Designing a Helical Binder Against an Acinetobacter DUF1311 Domain Protein

The target, a DUF1311 domain-containing protein from Acinetobacter, posed a mixed chemical problem. The site was built mostly from helices, and its surface set aromatic rings, which favor nonpolar or flat partners, close to acids, bases and small polar groups, which favor charge pairing and hydrogen bonds. A binder had to satisfy both kinds of neighbor along the same few helical turns. The structures and the changes in binding described here were all computed, not measured.

Target sequence: MKKTILLIATTLVCTMSNAAPCFSNNELNKLKEIHKESSEFYSRVKFDCKSTNQVAQKICKSQEHKLIAEVQLRTGIYDYENATHTELTGNAYKSEYSSSFKWITQRYDNCSQLKSSLIEIMSTSIWAN

Starting binder, a 75-residue minibinder: LTEAQKRLLRDFLSSVRLGIRLKQRIENDGDPNDEEEAALIARIVRFLRAVRDEIEEYGGPAYMARWDRAIAILA

A model of the two together, with the target as the first chain:
């Protein structure tokens, strides 16, 4: 499959070696709002950009991917706590974080997958009410 | 909806997402915690089966579509 690079609201005067932005400005602003809302109670859950994992390093070079990944981590921790009626602390937290982080870094999403993730987050998000 | 019904719908959505994530994790790499994760998936399936009627009644067609998909994946 050809890699599709879509530049919205920008000219093709300048091409970059990195991936083009996946989201429109409106989509990115909505993602930033959701990420900010997730920080009210889950700011302790941060995507580990100091990891030596190569996929994690790629994720952290993209604001869009990092924001999605961090919201996904926070949603995953919330879902575990809510589904099991527990509060994750100490080693249990570290174990669940590590599992969720591994799951995210085993899948480097393309723009289509990132857009699908944003739509799912918006339509069923605990962060959006 | 009452607060209890809203809480049930939230618990349901969390359970569906967790279950699918655990299933994918097991299938993709044989996680060292596979036995614990499989037990948790089984617990989730029992919960989903127990609340099917409430999810249909309180959540409507959109939530039932998620229920059907979750059972197809997890059970």

Helix 1 of the binder carried most of the interface. Its S14 hydrogen-bonded to D79 and N82 of the target, R17 formed a salt bridge with target D79, R21 with target E96, and D29 with target K102. R25 hydrogen-bonded to target S99, and L18 lay against target Y80. From helix 2, L40 also met Y80, and from helix 3, R66 paired with target E120. This design was the first baseline.

The L40→V variant was predicted to bind less strongly than the baseline. In helix 2, L40 had rested against the target's Y80, whereas V40 kept no steady contact with the target. Valine's shorter side chain may simply have failed to fill the space beside the ring. The baseline stayed as it was.

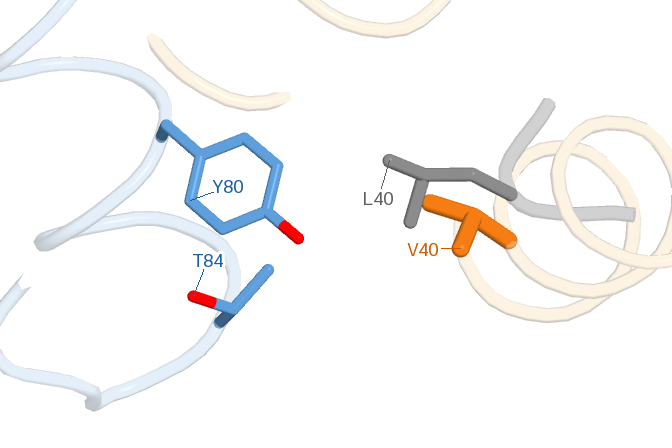
Close-up of L40→V, with the old side chain in gray, the new one in orange, and target residues Y80 and T84 in blue. Only one of the repeated predictions is pictured each time, with dashes for its possible hydrogen bonds; the text follows the consensus of the predictions, so the two can differ.

In our computational screen, S14→K + R21→H was predicted to weaken binding greatly. Both positions are in helix 1. S14 had hydrogen-bonded to target D79 and N82, and R21 had packed against target G76 and W103 while pairing with E96. The variant's placement on the target was too uncertain to read new contacts. Lysine may have been too large for the serine's place, but the pair leaves the blame unassigned. The baseline was kept.

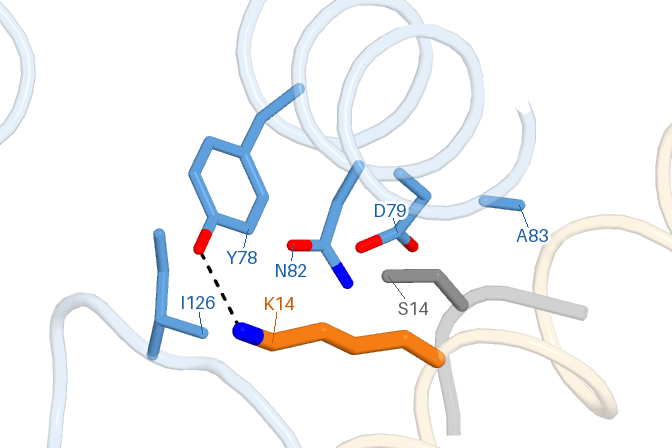
Close-up of S14→K, with target residues Y78, D79, N82, A83 and I126.

With S14→R + R43→A introduced, the predicted affinity of the binder for the target fell sharply. S14 again gave up its place beside target D79 and N82, while R43, in helix 2, had made only slight contact with target A83 and T84. No reliable bound arrangement emerged. A long arginine could have crowded the serine's site even with an acid nearby, though the two substitutions were not separated. The baseline did not change.

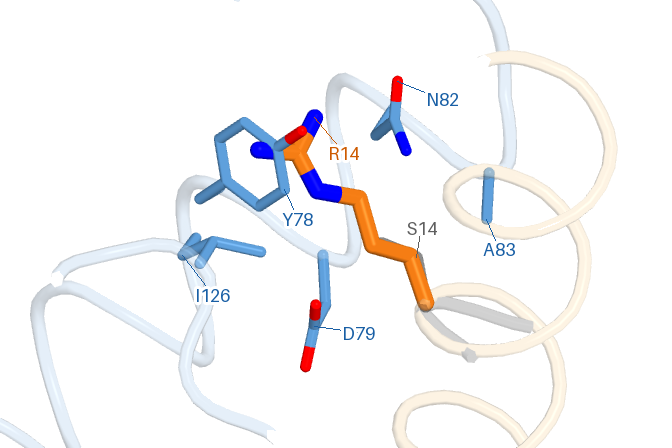
Close-up of S14→R, laid onto the earlier design's pose, with target residues Y78, D79, N82, A83 and I126.

The L13→V + R25→F variant was predicted to bind far less strongly. Both residues are in helix 1. L13 had only grazed target T124, but R25 had hydrogen-bonded to target S99 and packed against it. The model could not place this variant with confidence. Phenylalanine's side chain cannot form the hydrogen bonds or charge pairs open to arginine, which may have contributed. The baseline remained in place.

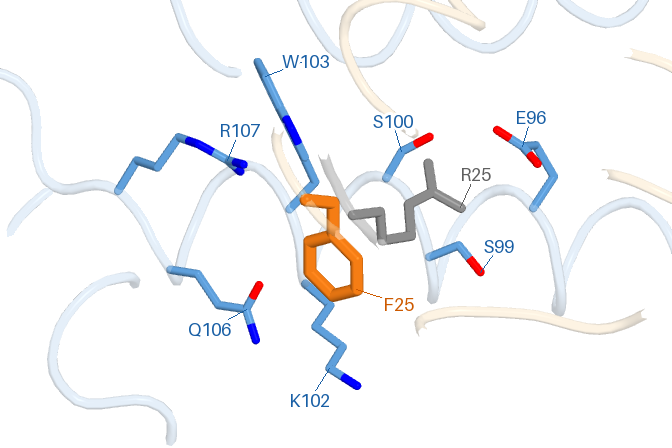
Close-up of R25→F, laid onto the earlier design's pose, with target residues E96, S99, S100, K102, W103, Q106 and R107.

In our computational screen, D11→V + L13→Q was predicted to strengthen binding. D11, near the start of helix 1, lost its hydrogen bond to target N82, and V11 made only light contact with N82 and H85. Q13, in contrast, settled against target T124. Nearby, binder R17 added a salt bridge to target E120 and a hydrogen bond to T124. Those added polar contacts probably outweighed the lost one, but the pair does not show which substitution mattered. Both were carried into the new baseline.

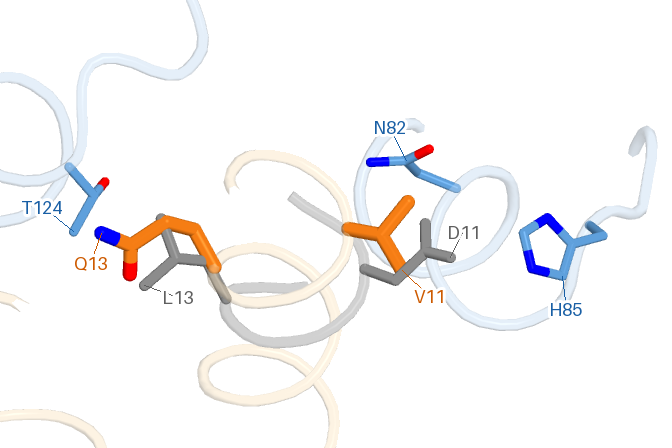
Close-up of D11→V + L13→Q, with target residues N82, H85 and T124.

With L18→F + R43→M introduced, the predicted affinity of the binder for the target fell. L18, in helix 1, had packed on target Y80, and F18 reached D79, Y80 and A83. Position 43 touched A83 and T84 only lightly before and after. Binder L40, however, lost its contact with target T84. The bulkier ring may have disturbed its neighbors, although the contacts alone do not settle the matter. The baseline was retained.

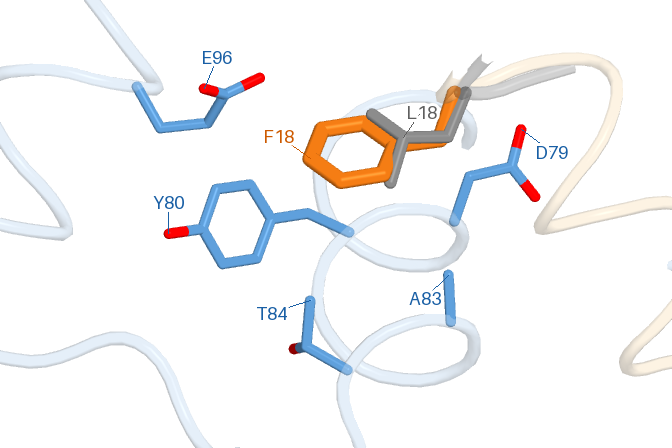
Close-up of L18→F, with target residues D79, Y80, A83, T84 and E96.

The R66→H variant was predicted to bind about as strongly as the baseline. R66, in helix 3, had formed a salt bridge with target E120, and H66 had no steady contact. Binder R17 also lost its contacts with E120, and Q13 lost its packing on target T124, while V11 gained packing on target H85. These contacts do not explain why the prediction held steady, since more appeared to be lost than gained. The substitution was not carried forward.

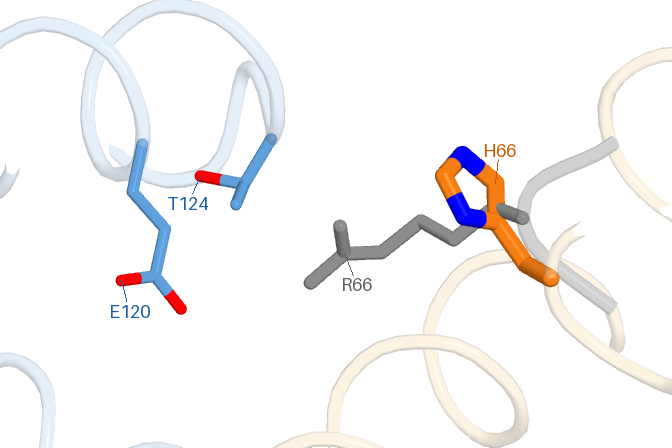
Close-up of R66→H, with target residues E120 and T124.

In our computational screen, R21→M was predicted to strengthen binding. In helix 1, R21 had paired with target E96 and hydrogen-bonded to the backbone of target G76. M21 gave up both and packed on target W103 instead. Binder R25 also came to rest on W103, and N33 gained a hydrogen bond to target S95. A nonpolar side chain probably suited the tryptophan's large aromatic surface. M21 joined the baseline.

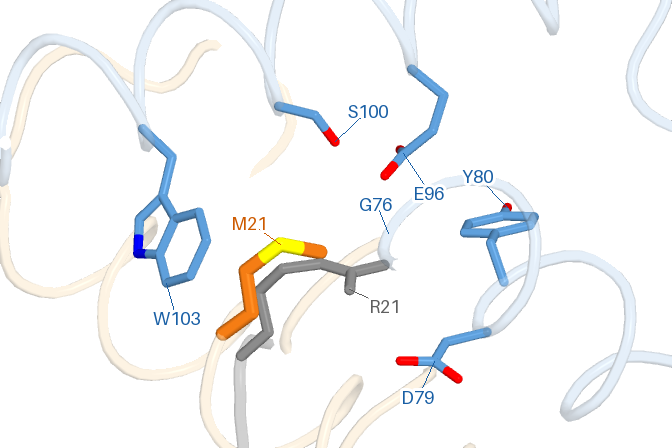
Close-up of R21→M, with target residues G76, D79, Y80, E96, S100 and W103.

With R10→D introduced, the predicted affinity of the binder for the target held steady. Residue 10, in helix 1, hydrogen-bonded to target N82 through its backbone, and that bond survived. The new aspartate side chain added hydrogen bonds to target Y78 and N82, and binder N28 packed on target Q106, but binder R17 lost its salt bridge with target E120. The gains and the loss may have canceled. R10 stayed in the baseline.

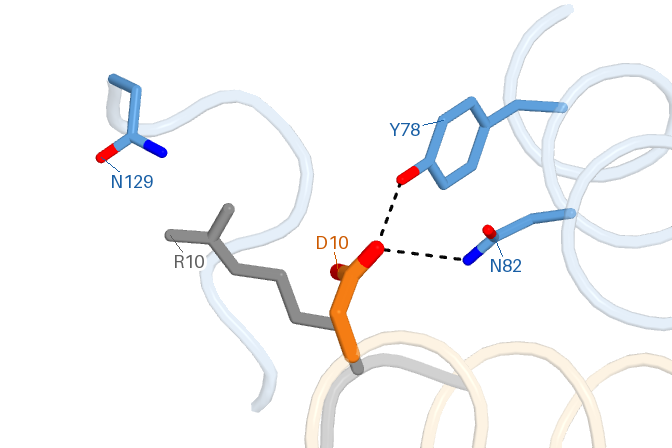
Close-up of R10→D, with target residues Y78, N82 and N129.

The S14→A variant was predicted to bind much less strongly. This substitution stood alone, so it tested the serine directly. A14 still packed on target D79 but lost the hydrogen bonds to D79 and N82. Binder R17 gained packing on target T75 and lost its salt bridge with E120. Alanine is small enough for the site but lacks the hydroxyl, which suggests that the serine's polarity mattered. The baseline kept S14.

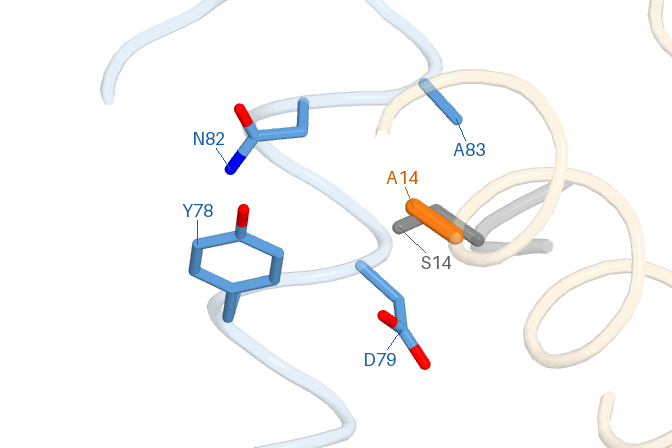
Close-up of S14→A, with target residues Y78, D79, N82 and A83.

In our computational screen, Q24→M was predicted to weaken binding greatly. In helix 1, Q24 had both packed on target W103 and hydrogen-bonded to it. M24 kept only the packing, although binder N28 now packed on W103 as well. Farther along, R17 lost its contacts with target E120, and Q13 its packing on T124. Position 24 probably needed a polar group, even beside an aromatic residue. The baseline was unchanged.

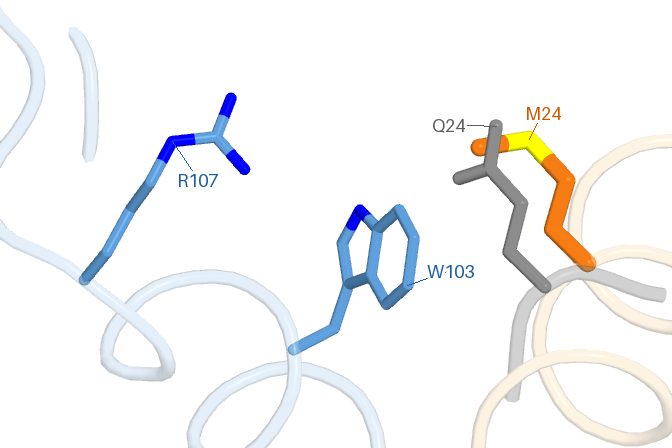
Close-up of Q24→M, with target residues W103 and R107.

With V11→L + L40→Q introduced, the predicted affinity of the binder for the target dropped steeply. L11, in helix 1, packed on target N82, which V11 had only brushed. Q40, in helix 2, lost the leucine's packing on target Y80 and barely met T84. Binder R17 lost its salt bridge with target E120, and N33 its hydrogen bond to S95. Polar glutamine was probably a poorer partner for Y80, though the pair does not isolate its effect. Neither substitution was kept.

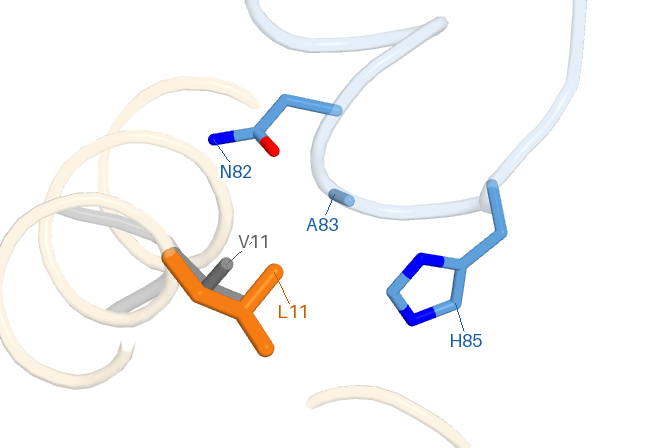
Close-up of V11→L, with target residues N82, A83 and H85.

The R17→Y + R43→Q variant was predicted to bind far less strongly. R17, in helix 1, had formed salt bridges with target D79 and E120 and a hydrogen bond to T124, while R43, in helix 2, had packed on target T84. The variant yielded no dependable position on the target. Tyrosine carries no positive charge to offer the two acids, a likely handicap, but R43 had changed too. The baseline stood.

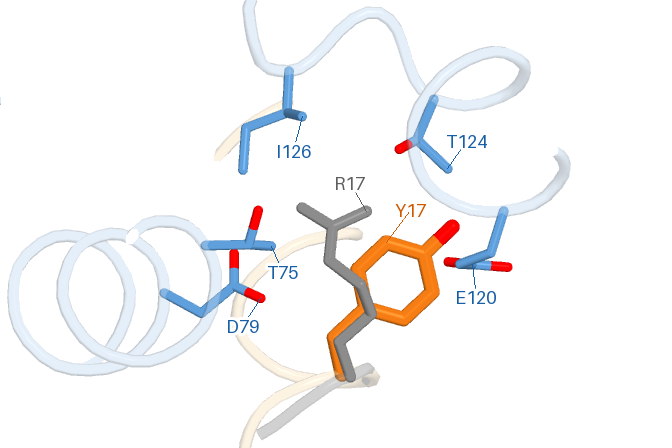
Close-up of R17→Y, laid onto the earlier design's pose, with target residues T75, D79, E120, T124 and I126.

In our computational screen, R17→K was predicted to weaken binding greatly. K17 kept its packing and salt bridge with target D79 but lost E120 and T124. Binder Q13 also left T124, M21 lost its packing on target W103, and Q24 its hydrogen bond there. Since lysine kept the positive charge, charge alone was evidently not enough in the model, and arginine's larger polar head may have served the site better. R17 remained in the baseline.

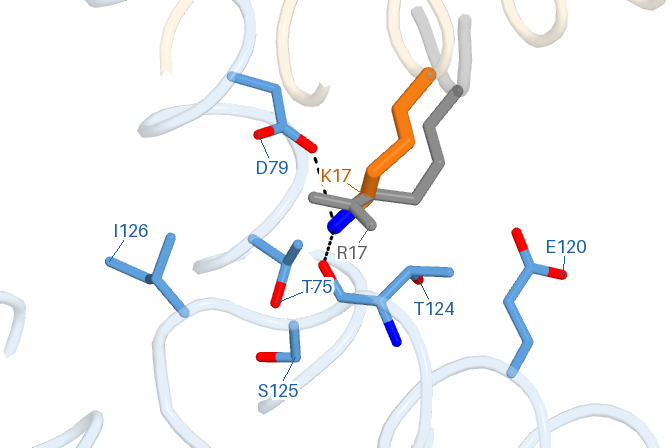
Close-up of R17→K, with target residues T75, D79, E120, T124, S125 and I126.

With Q13→M + D31→P introduced, the predicted affinity of the binder for the target fell sharply. Q13, in helix 1, had packed on target T124, and M13 held no steady contact. D31, in the loop after helix 1, had lightly touched target S99 and K102, and P31 did not. Binder R17 lost its contacts with E120 and T124. Nonpolar methionine may have suited this polar corner poorly, but the proline could equally have been at fault. The baseline was kept.

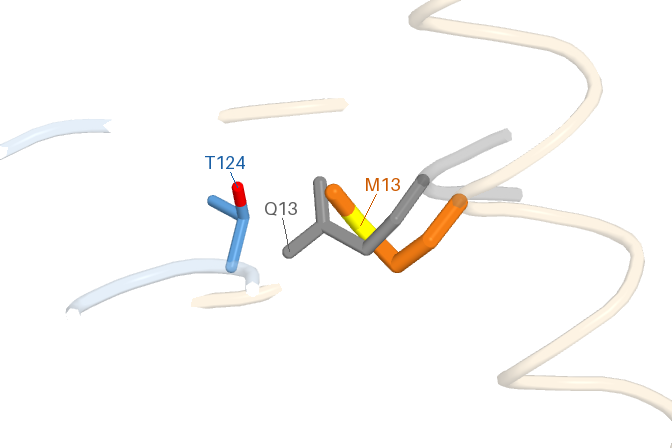
Close-up of Q13→M, with target residue T124.

The Q24→D + I71→M variant was predicted to bind more strongly than the baseline. D24 kept the hydrogen bond to target W103, gave up the packing there, and gained a salt bridge with target R107. Binder D29 also paired with R107. Position 71, in helix 3, had no steady target contact before or after. An acid facing an arginine offers a plausible reason, although I71→M was not tested separately. Both substitutions entered the baseline.

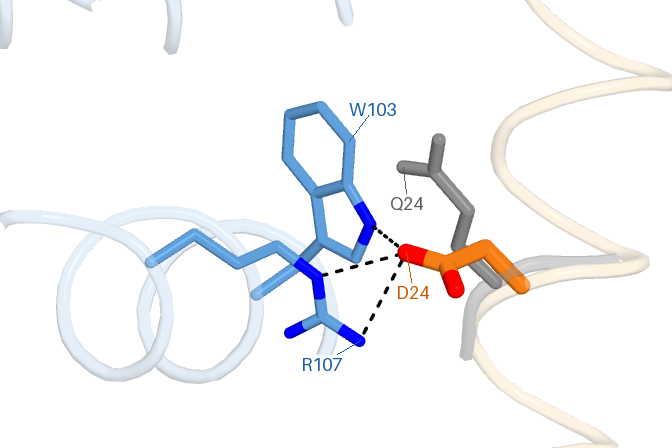
Close-up of Q24→D, with target residues W103 and R107.

In our computational screen, S14→H + M21→V was predicted to weaken binding greatly. S14 had hydrogen-bonded to target D79 and N82, and M21 had packed on target W103. The modelled complex was too uncertain to show what replaced these contacts. Histidine is bulkier than serine, and valine is shorter than methionine, so either could have hurt. The baseline did not move.

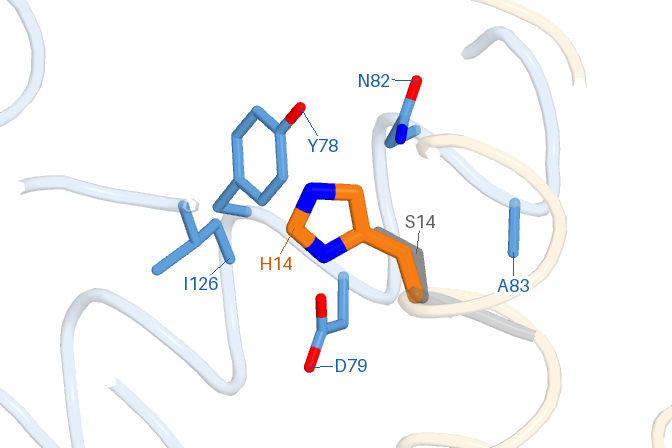
Close-up of S14→H, laid onto the earlier design's pose, with target residues Y78, D79, N82, A83 and I126.

With S15→A + R17→Q introduced, the predicted affinity of the binder for the target fell steeply. S15, in helix 1, had made only slight contact with target A83, whereas R17 had bridged target D79 and E120 and hydrogen-bonded to T124. The prediction gave no trustworthy bound pose. Glutamine is polar but uncharged, so it could not have replaced the salt bridges. The baseline kept both original residues.

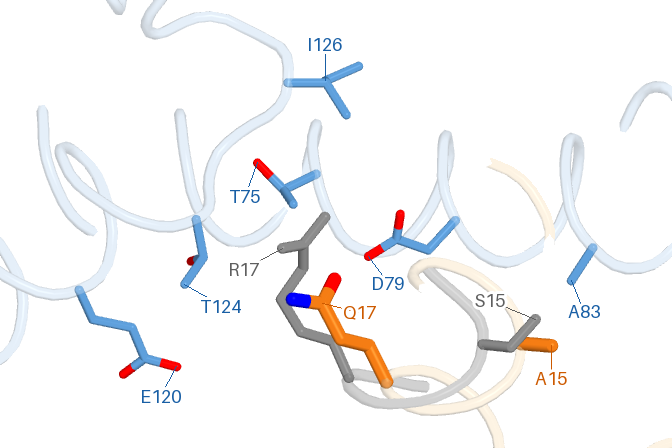
Close-up of R17→Q + S15→A, with target residues T75, D79, A83, E120, T124 and I126.

The R25→S + D29→N variant was predicted to bind far less strongly. In helix 1, R25 had formed a salt bridge with target E96 and packed on S99 and W103, and S25 only brushed target R107. D29 had paired with R107 and hydrogen-bonded to target K102 through its backbone, whereas N29 hydrogen-bonded to target Q106. Two charged side chains were lost together, a likely cause that cannot be divided between them. The baseline was left intact.

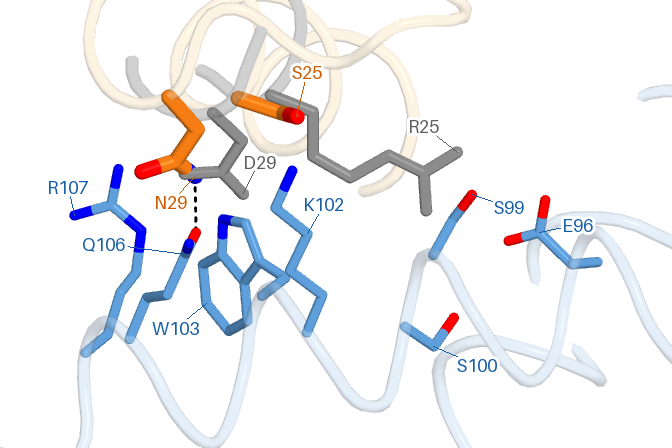
Close-up of D29→N + R25→S, with target residues E96, S99, S100, K102, W103, Q106 and R107.

The best design therefore combined D11→V, L13→Q, R21→M, Q24→D and I71→M, and was predicted to bind far more strongly than the starting binder.

Final binder: LTEAQKRLLRVFQSSVRLGIMLKDRIENDGDPNDEEEAALIARIVRFLRAVRDEIEEYGGPAYMARWDRAMAILA

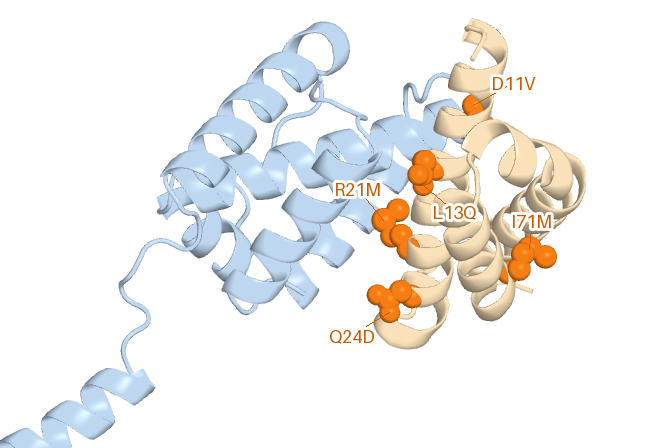
The whole final complex, with the target in pale blue, the binder in pale orange, and the side chains that differ from the start as orange spheres.

The predictions favored a binder whose first helix matched this target's mixed surface residue by residue. Position 14 called for serine, small and able to hydrogen-bond with target D79 and N82: alanine alone was predicted to cost a great deal of affinity, as were the paired variants that carried the larger lysine, arginine or histidine. Position 17 called for arginine, which reached target D79, E120 and T124, and even lysine was a poor substitute. Position 21 favored methionine against target W103, while position 24, beside the same tryptophan, favored a polar side chain, with aspartate also pairing with target R107. In helix 2, leucine at 40 suited target Y80 better than valine did.

Other lessons are less certain because substitutions came together. Glutamine at 13, arginine at 25, an acid at 29 and leucine at 18 all looked favorable, but none was isolated. Positions 10 and 66 tolerated the single changes tried. One possible weakness remained: binder E37 lay near target E96, with like charges close together. For this target, the predictions advise against bulk at position 14, loss of arginine at 17, and a purely nonpolar side chain at 24.